# Fitting a minibinder to GrdX

How can one small protein cover a surface that mixes hydrophobic side chains, charges of both signs and exposed loop backbone? That is the problem posed by this site on GrdX from Proteinivoraceae, which an 83-residue minibinder meets with its β-strands.

Target sequence: MLVITNNCMVEEHCYNRKITIIKVETLMEVLIKGRDLVHKNYNLLNHPLCTSIKPYPNLYKTILLEEGERVDFASVNLIENAIGVAKKFAEREMVALSNDVLKDYQLIDYGVFLETIK

Starting binder: SNDDEKEFFEEVEEVIEEIIEEIIEKLGEGANIRIRVYTYPDDDDIVSHVFIRAFDEDGEKEKLYFVQFVLSNGNILISYFAN

Here is the predicted structure of the unmutated complex.
Amino acid sequence: MLVITNNCMVEEHCYNRKITIIKVETLMEVLIKGRDLVHKNYNLLNHPLCTSIKPYPNLYKTILLEEGERVDFASVNLIENAIGVAKKFAEREMVALSNDVLKDYQLIDYGVFLETIK
Amino acid sequence: SNDDEKEFFEEVEEVIEEIIEEIIEKLGEGANIRIRVYTYPDDDDIVSHVFIRAFDEDGEKEKLYFVQFVLSNGNILISYFAN
Repeated sequence: MLVITNNCMVEEHCYNRKITIIKVETLMEVLIKGRDLVHKNYNLLNHPLCTSIKPYPNLYKTILLEEGERVDFASVNLIENAIGVAKKFAEREMVALSNDVLKDYQLIDYGVFLETIK
Repeated sequence: SNDDEKEFFEEVEEVIEEIIEEIIEKLGEGANIRIRVYTYPDDDDIVSHVFIRAFDEDGEKEKLYFVQFVLSNGNILISYFAN
């Protein structure tokens, strides 16, 4: 299992449990790195949009992958759709979010991650 | 429309009330509950994100809820997470 995240709570968990992790800074970077790995025969283990009908203004994302033997077209479709959705929201006027709201989004992303790996 | 928006926020409130009832059932009446609602426009849609974090009286058990509501073309779409 390989984890790509921009969430420091997920990063800390993976470090403490010796789970392979790629830490990036932005939601778009999570998705783009995930797409790169899908084309290198990694399969998505979770839905990149599973907690979100509309990802904006949630800035945090964690995706899980496992190495496969060939390109998984289901994973390609999922990650490309997620990137398309994220690009639409990146074009919108950003609303300033308080630190409390940002922490709430981090906590939800972390909570979803924990439920996914159970 | 204004009627669609009224119905939307009524649904948001109803779901929040149902979650509070569940928290009291699972964690007890002494539960410490924090609710934050963030609402914003997105194109022609209205989006509400509801964060609920609760602890039992002793702070030993935690429940976390995240609910996304979207009003789009008169339809209410809901995505629900609870741990």

Nothing here is measured in a lab: every structure and outcome is computed. Each step mutates the incumbent, the best binder so far, and is compared with it.

## Step 1: Q68V

What does valine do in place of glutamine on strand 3?

Prediction: A large loss. Binder Q68 touches target S52 and I53 and hydrogen-bonds to the backbone of I53 and K54. Valine's side chain cannot make those bonds, which may be why the variant finds no reliable placement.

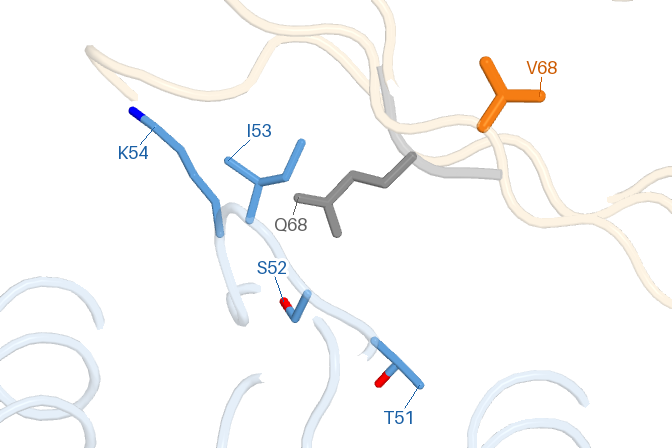
Q68V overlaid on the earlier pose near target T51–K54, with the old side chain gray, the new one orange and target residues blue. These views use one predicted model apiece and draw its polar contacts as dashes; the text counts only contacts that most of the models share.

## Step 2: Y65K

How does lysine compare with tyrosine on the same strand?

Prediction: The effect is strongly negative, and the binding mode becomes uncertain. Binder Y65 only grazes target I108, so contacts do not explain this. Its ring may support the binder's own fold.

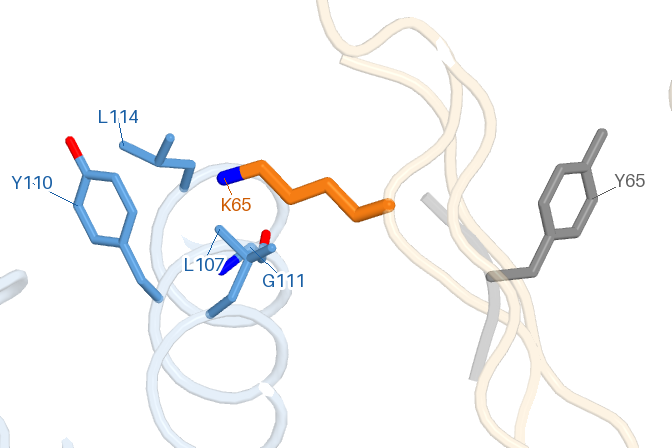
Y65K overlaid on the earlier pose near target L107, Y110, G111 and L114.

## Step 3: Y38H/Q68E/I78K

What follows from changing strands 1, 3 and 4 together?

Prediction: A gain, making this the incumbent. Binder H38 reaches target L97 and V101, where tyrosine had no lasting contact. E68 keeps the backbone hydrogen bonds, as a carboxylate can by accepting from NH groups, and trades contact with S52 for K54. K78, like isoleucine, just brushes I53. Binder D42 and F66 lose packing against target R92 and Y105, respectively. No single mutation can be credited.

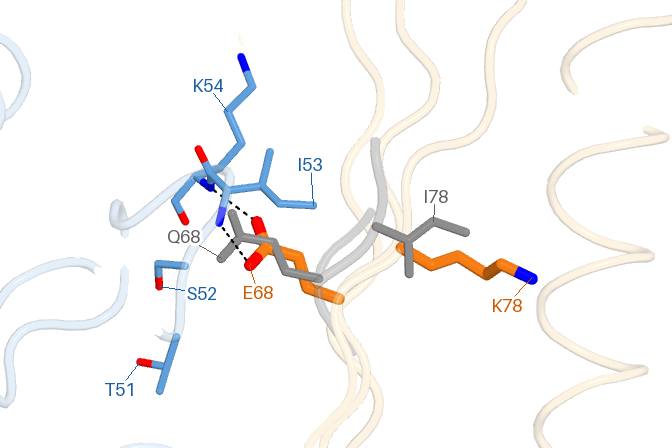
Q68E and I78K beside target T51–K54.

## Step 4: D42W/H49F

Can strands 1 and 2 exchange polar residues for large hydrophobic ones?

Prediction: The calculation strongly disfavors the pair and settles on no dependable complex. Binder D42 forms salt bridges with target K54 and R92, and H49 hydrogen-bonds to Y105. The replacements cannot reproduce these links, and either could be responsible.

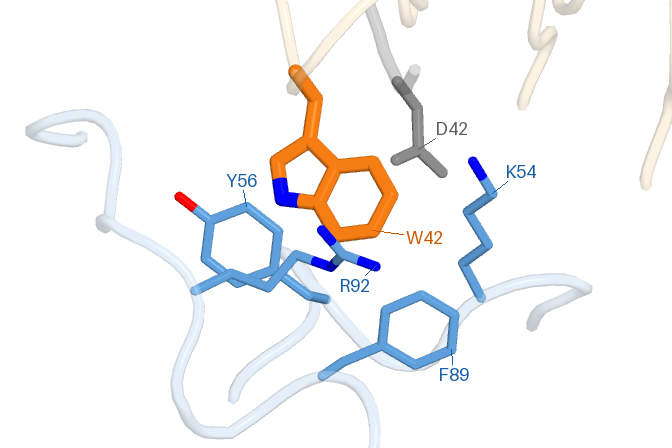
D42W beside target K54, Y56, F89 and R92.

## Step 5: Y40V/Y65F/E68W

How does the sheet fare with fewer polar groups?

Prediction: A large loss, with the placement unresolved. Valine removes the binder ring lying against target Y56 and P57, while tryptophan removes the carboxylate bonded to the I53–K54 backbone. Y65F deletes a hydroxyl from a residue in marginal contact with I108. Their effects cannot be separated.

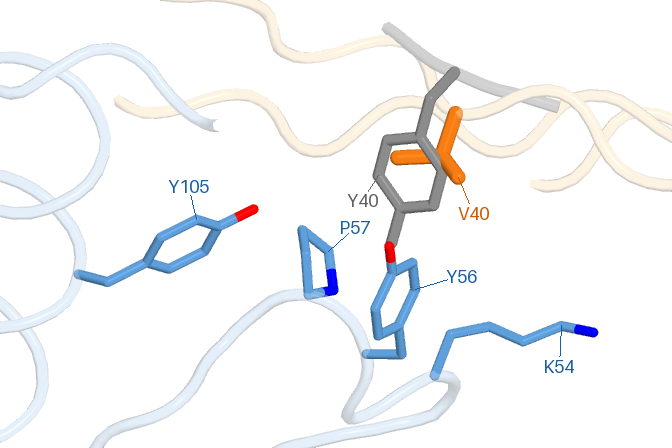
Y40V overlaid on the earlier pose near target K54, Y56, P57 and Y105.

## Step 6: Y40F

What happens when a strand 1 tyrosine sheds only its hydroxyl?

Prediction: The effect is positive, and Y40F joins the incumbent. Binder F40 still rests on target P57 but gives up tyrosine's contact with Y56, including a backbone hydrogen bond. Aromatic rings pair well with proline, and the hydroxyl's bond may not have repaid the cost of shedding water.

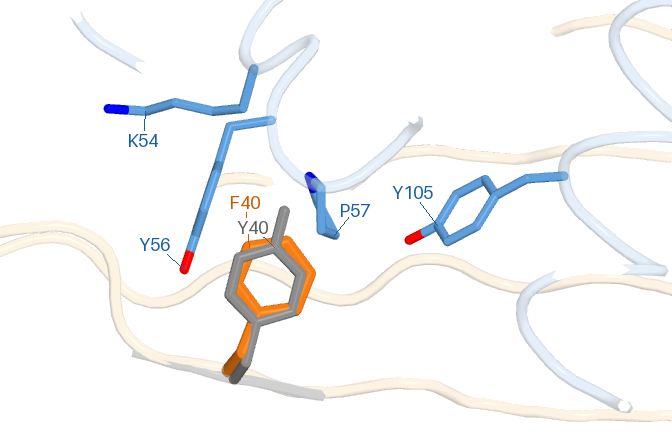
Y40F beside target K54, Y56, P57 and Y105.

## Step 7: R36I/F40S/E68N

What comes of shorter side chains on strands 1 and 3?

Prediction: They are heavily disfavored, leaving no trustworthy pose. The binder loses the arginine that bridges to target D100 and D104, and the ring on P57. Asparagine is polar but may be too short to reach the I53–K54 backbone. Any of these could contribute.

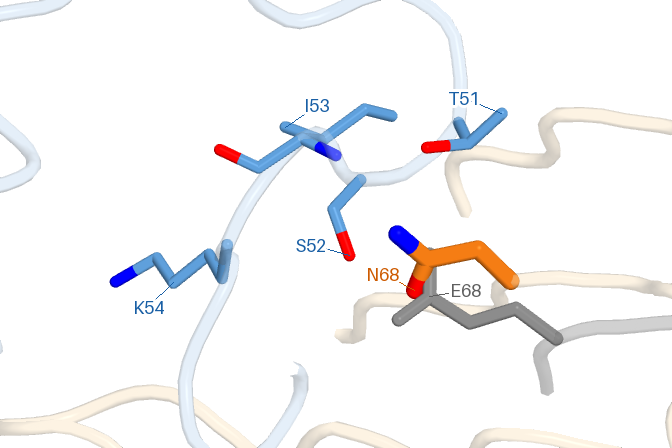
E68N beside target T51–K54.

## Step 8: V12I

Does an extra carbon in the binder's first helix matter?

Prediction: The effect is essentially neutral, and the incumbent stays. Neither valine nor isoleucine here makes sustained contact with the target.

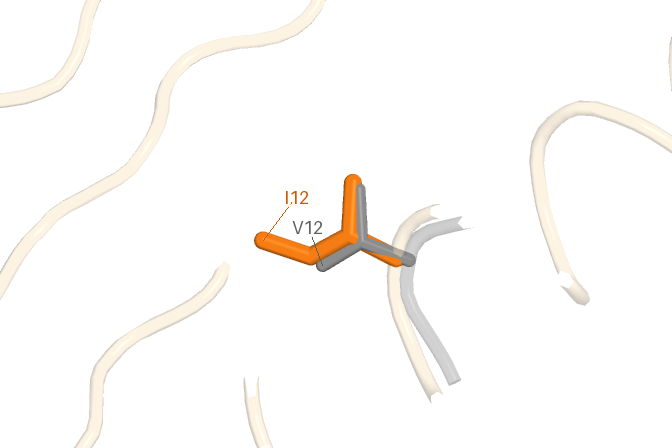
V12I, with no target residue close enough to draw.

## Step 9: V70L

And an extra carbon on strand 3?

Prediction: A large loss. Leucine, like valine, touches target I53 and K54, but contacts shift elsewhere. Binder H38 leaves target V101, E68 loses packing against K54, and N83 leaves E115, while D42 picks up F89. The longer side chain may alter how the whole sheet sits.

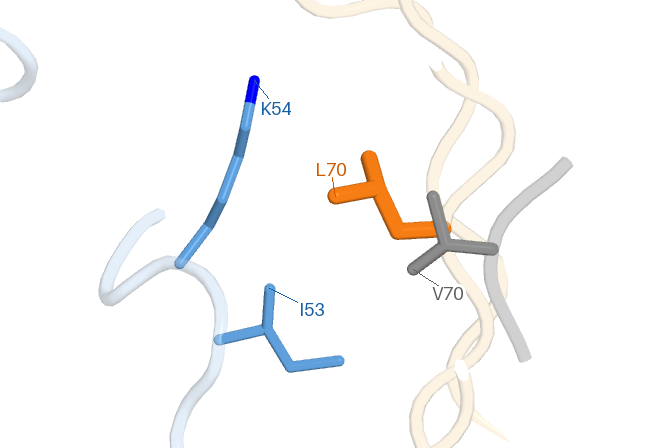
V70L beside target I53 and K54.

## Step 10: V70W/N83R

What about tryptophan there, together with a C-terminal arginine?

Prediction: The effect is negative. Binder R83 extends asparagine's contact with target E115 to G111 and L114 and adds a salt bridge to E115. Binder D42 and D43 gain bridges to target K88, and D42 meets F89. W70 still touches I53 and K54, but binder E68 and S79 lose packing against I53. Bulk at 70 may again disturb the fit. Arginine might explain why the loss is milder than with leucine, but it is never tested alone.

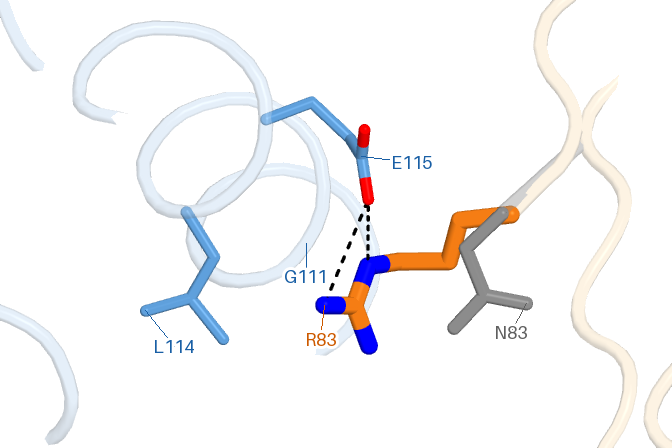
N83R beside target G111, L114 and E115.

## Step 11: R53Q/N73D

How does the binder respond to a more negative charge, on strand 2 and in a loop?

Prediction: The calculation favors the pair, which becomes the incumbent. Binder Q53 lies against target L107 just as arginine does, and position 73 has no persistent target contact before or after. These contacts leave the gain unexplained, and neither mutation is isolated.

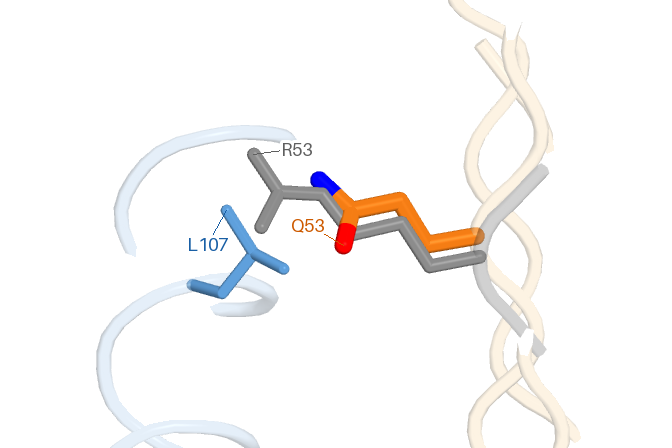
R53Q beside target L107.

## Step 12: F51M/F81M

Can methionine stand in for phenylalanine on strands 2 and 4?

Prediction: A large loss. Binder M51 keeps target D104 and I108 but exchanges Y105 for L107. F81 covers G111, V112 and E115, whereas M81 only skims T51, I108 and V112. Binder R36 also loses target D100, and H38 loses Y105. Flexible chains probably cover this helix less well than flat rings.

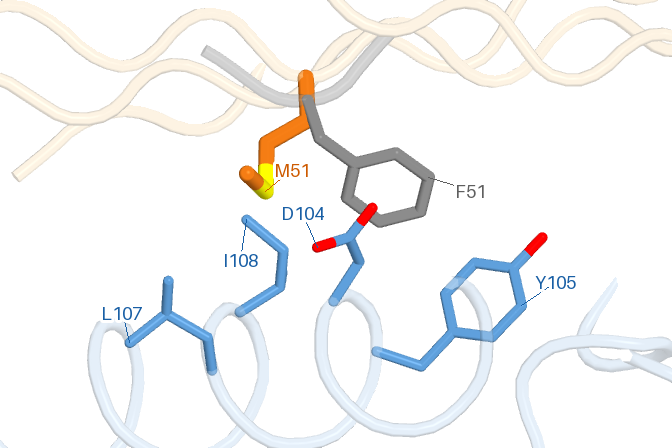
F51M beside target D104, Y105, L107 and I108.

## Step 13: F51G

What if position 51 has no side chain?

Prediction: The effect is sharply negative, with no credible docking. Glycine removes the binder's ring from target D104, Y105 and I108. It probably leaves a cavity and may also loosen the strand.

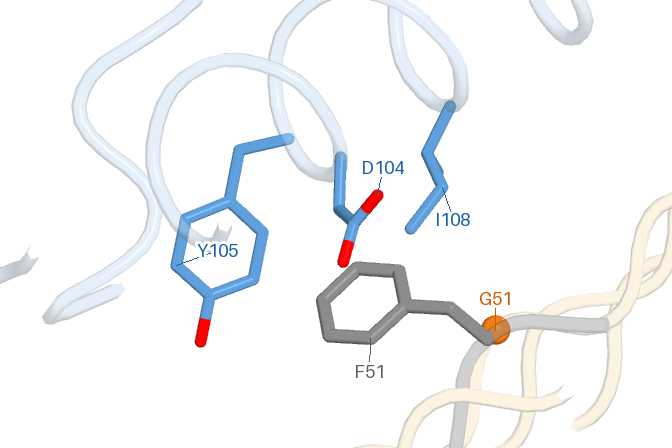
F51G beside target D104, Y105 and I108.

## Step 14: L64I/E68L/F81Y

How do replacements of similar size fare on strands 3 and 4?

Prediction: They are strongly disfavored, and the complex is poorly defined. Leucine at binder position 68 cannot hydrogen-bond to the target loop, the likeliest cause given step 1. Altered branching beside target L107 and I108, or a new hydroxyl near G111, V112 and E115, could also matter.

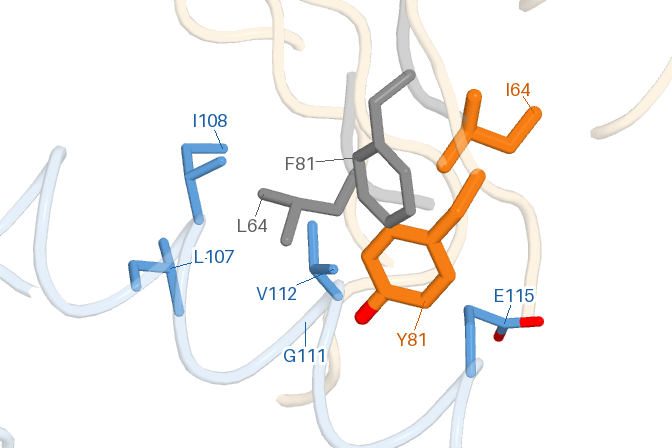
F81Y and L64I overlaid on the earlier pose near target L107, I108, G111, V112 and E115.

## Step 15: F40Y/Q53R/L64I

What results from restoring two starting residues alongside isoleucine on strand 3?

Prediction: A large loss. Binder Y40 regains its hydrogen bond to target Y56, and R53 stays on L107. I64 keeps L107 but loses leucine's contact with I108, while binder H38 leaves target Y105. The reversions undo parts of earlier gains, so isoleucine cannot take all the blame.

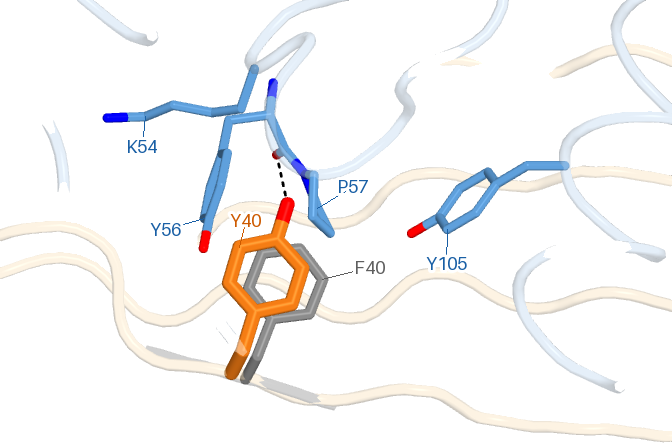
F40Y beside target K54, Y56, P57 and Y105.

## Step 16: E68L/F81L

Does leucine suit these positions on strands 3 and 4?

Prediction: The effect is strongly negative, with no convincing binding mode. The binder gives up both the carboxylate bonded to the target's I53–K54 backbone and the ring over G111, V112 and E115. Both probably matter, though their shares are unknown.

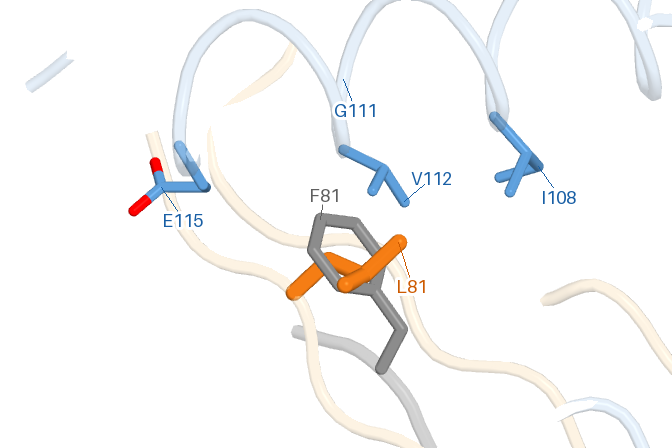
F81L overlaid on the earlier pose near target I108, G111, V112 and E115.

## The resulting binder

The best design comes from step 11 and carries Y38H/Y40F/R53Q/Q68E/N73D/I78K. The calculation favors it by a wide margin over the start and models its interface confidently.

Final binder: SNDDEKEFFEEVEEVIEEIIEEIIEKLGEGANIRIRVHTFPDDDDIVSHVFIQAFDEDGEKEKLYFVEFVLSDGNILKSYFAN

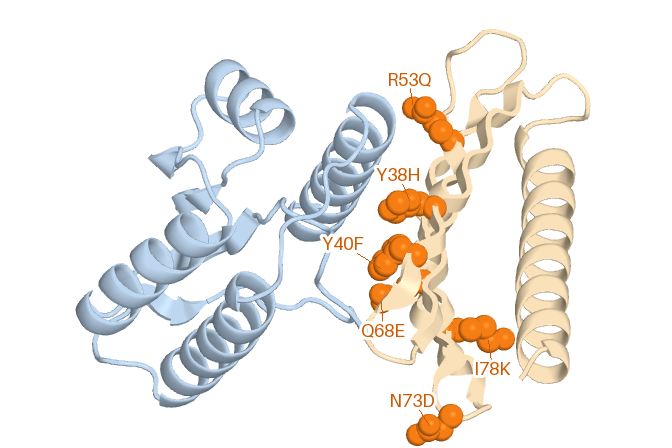
The final complex, with the target pale blue, the binder pale orange and side chains that differ from the start as orange spheres.

## What GrdX wants from a binder

At the target's loop, the predictions favor glutamate or glutamine at binder position 68 to hydrogen-bond with the I53–K54 backbone, a compact valine at 70, and phenylalanine at 40 against P57.

Along the target's helix, they favor hydrophobic cover from binder F51, L64, F66 and F81, with H38 and H49 meeting Y105. Complementary charges flank this patch: binder R34 and R36 face the target's D100/D104 pair, while D42, D43 and D45 face its K54/R92 pair. Many of these preferences rest on combined mutations or modelled contacts alone.

The predictions argue against hydrophobic residues at 68, extra bulk at 70, removing the ring at 51, and lysine at 65. Extra hydrogen bonds or salt bridges do not guarantee a predicted gain, especially when neighboring contacts slip.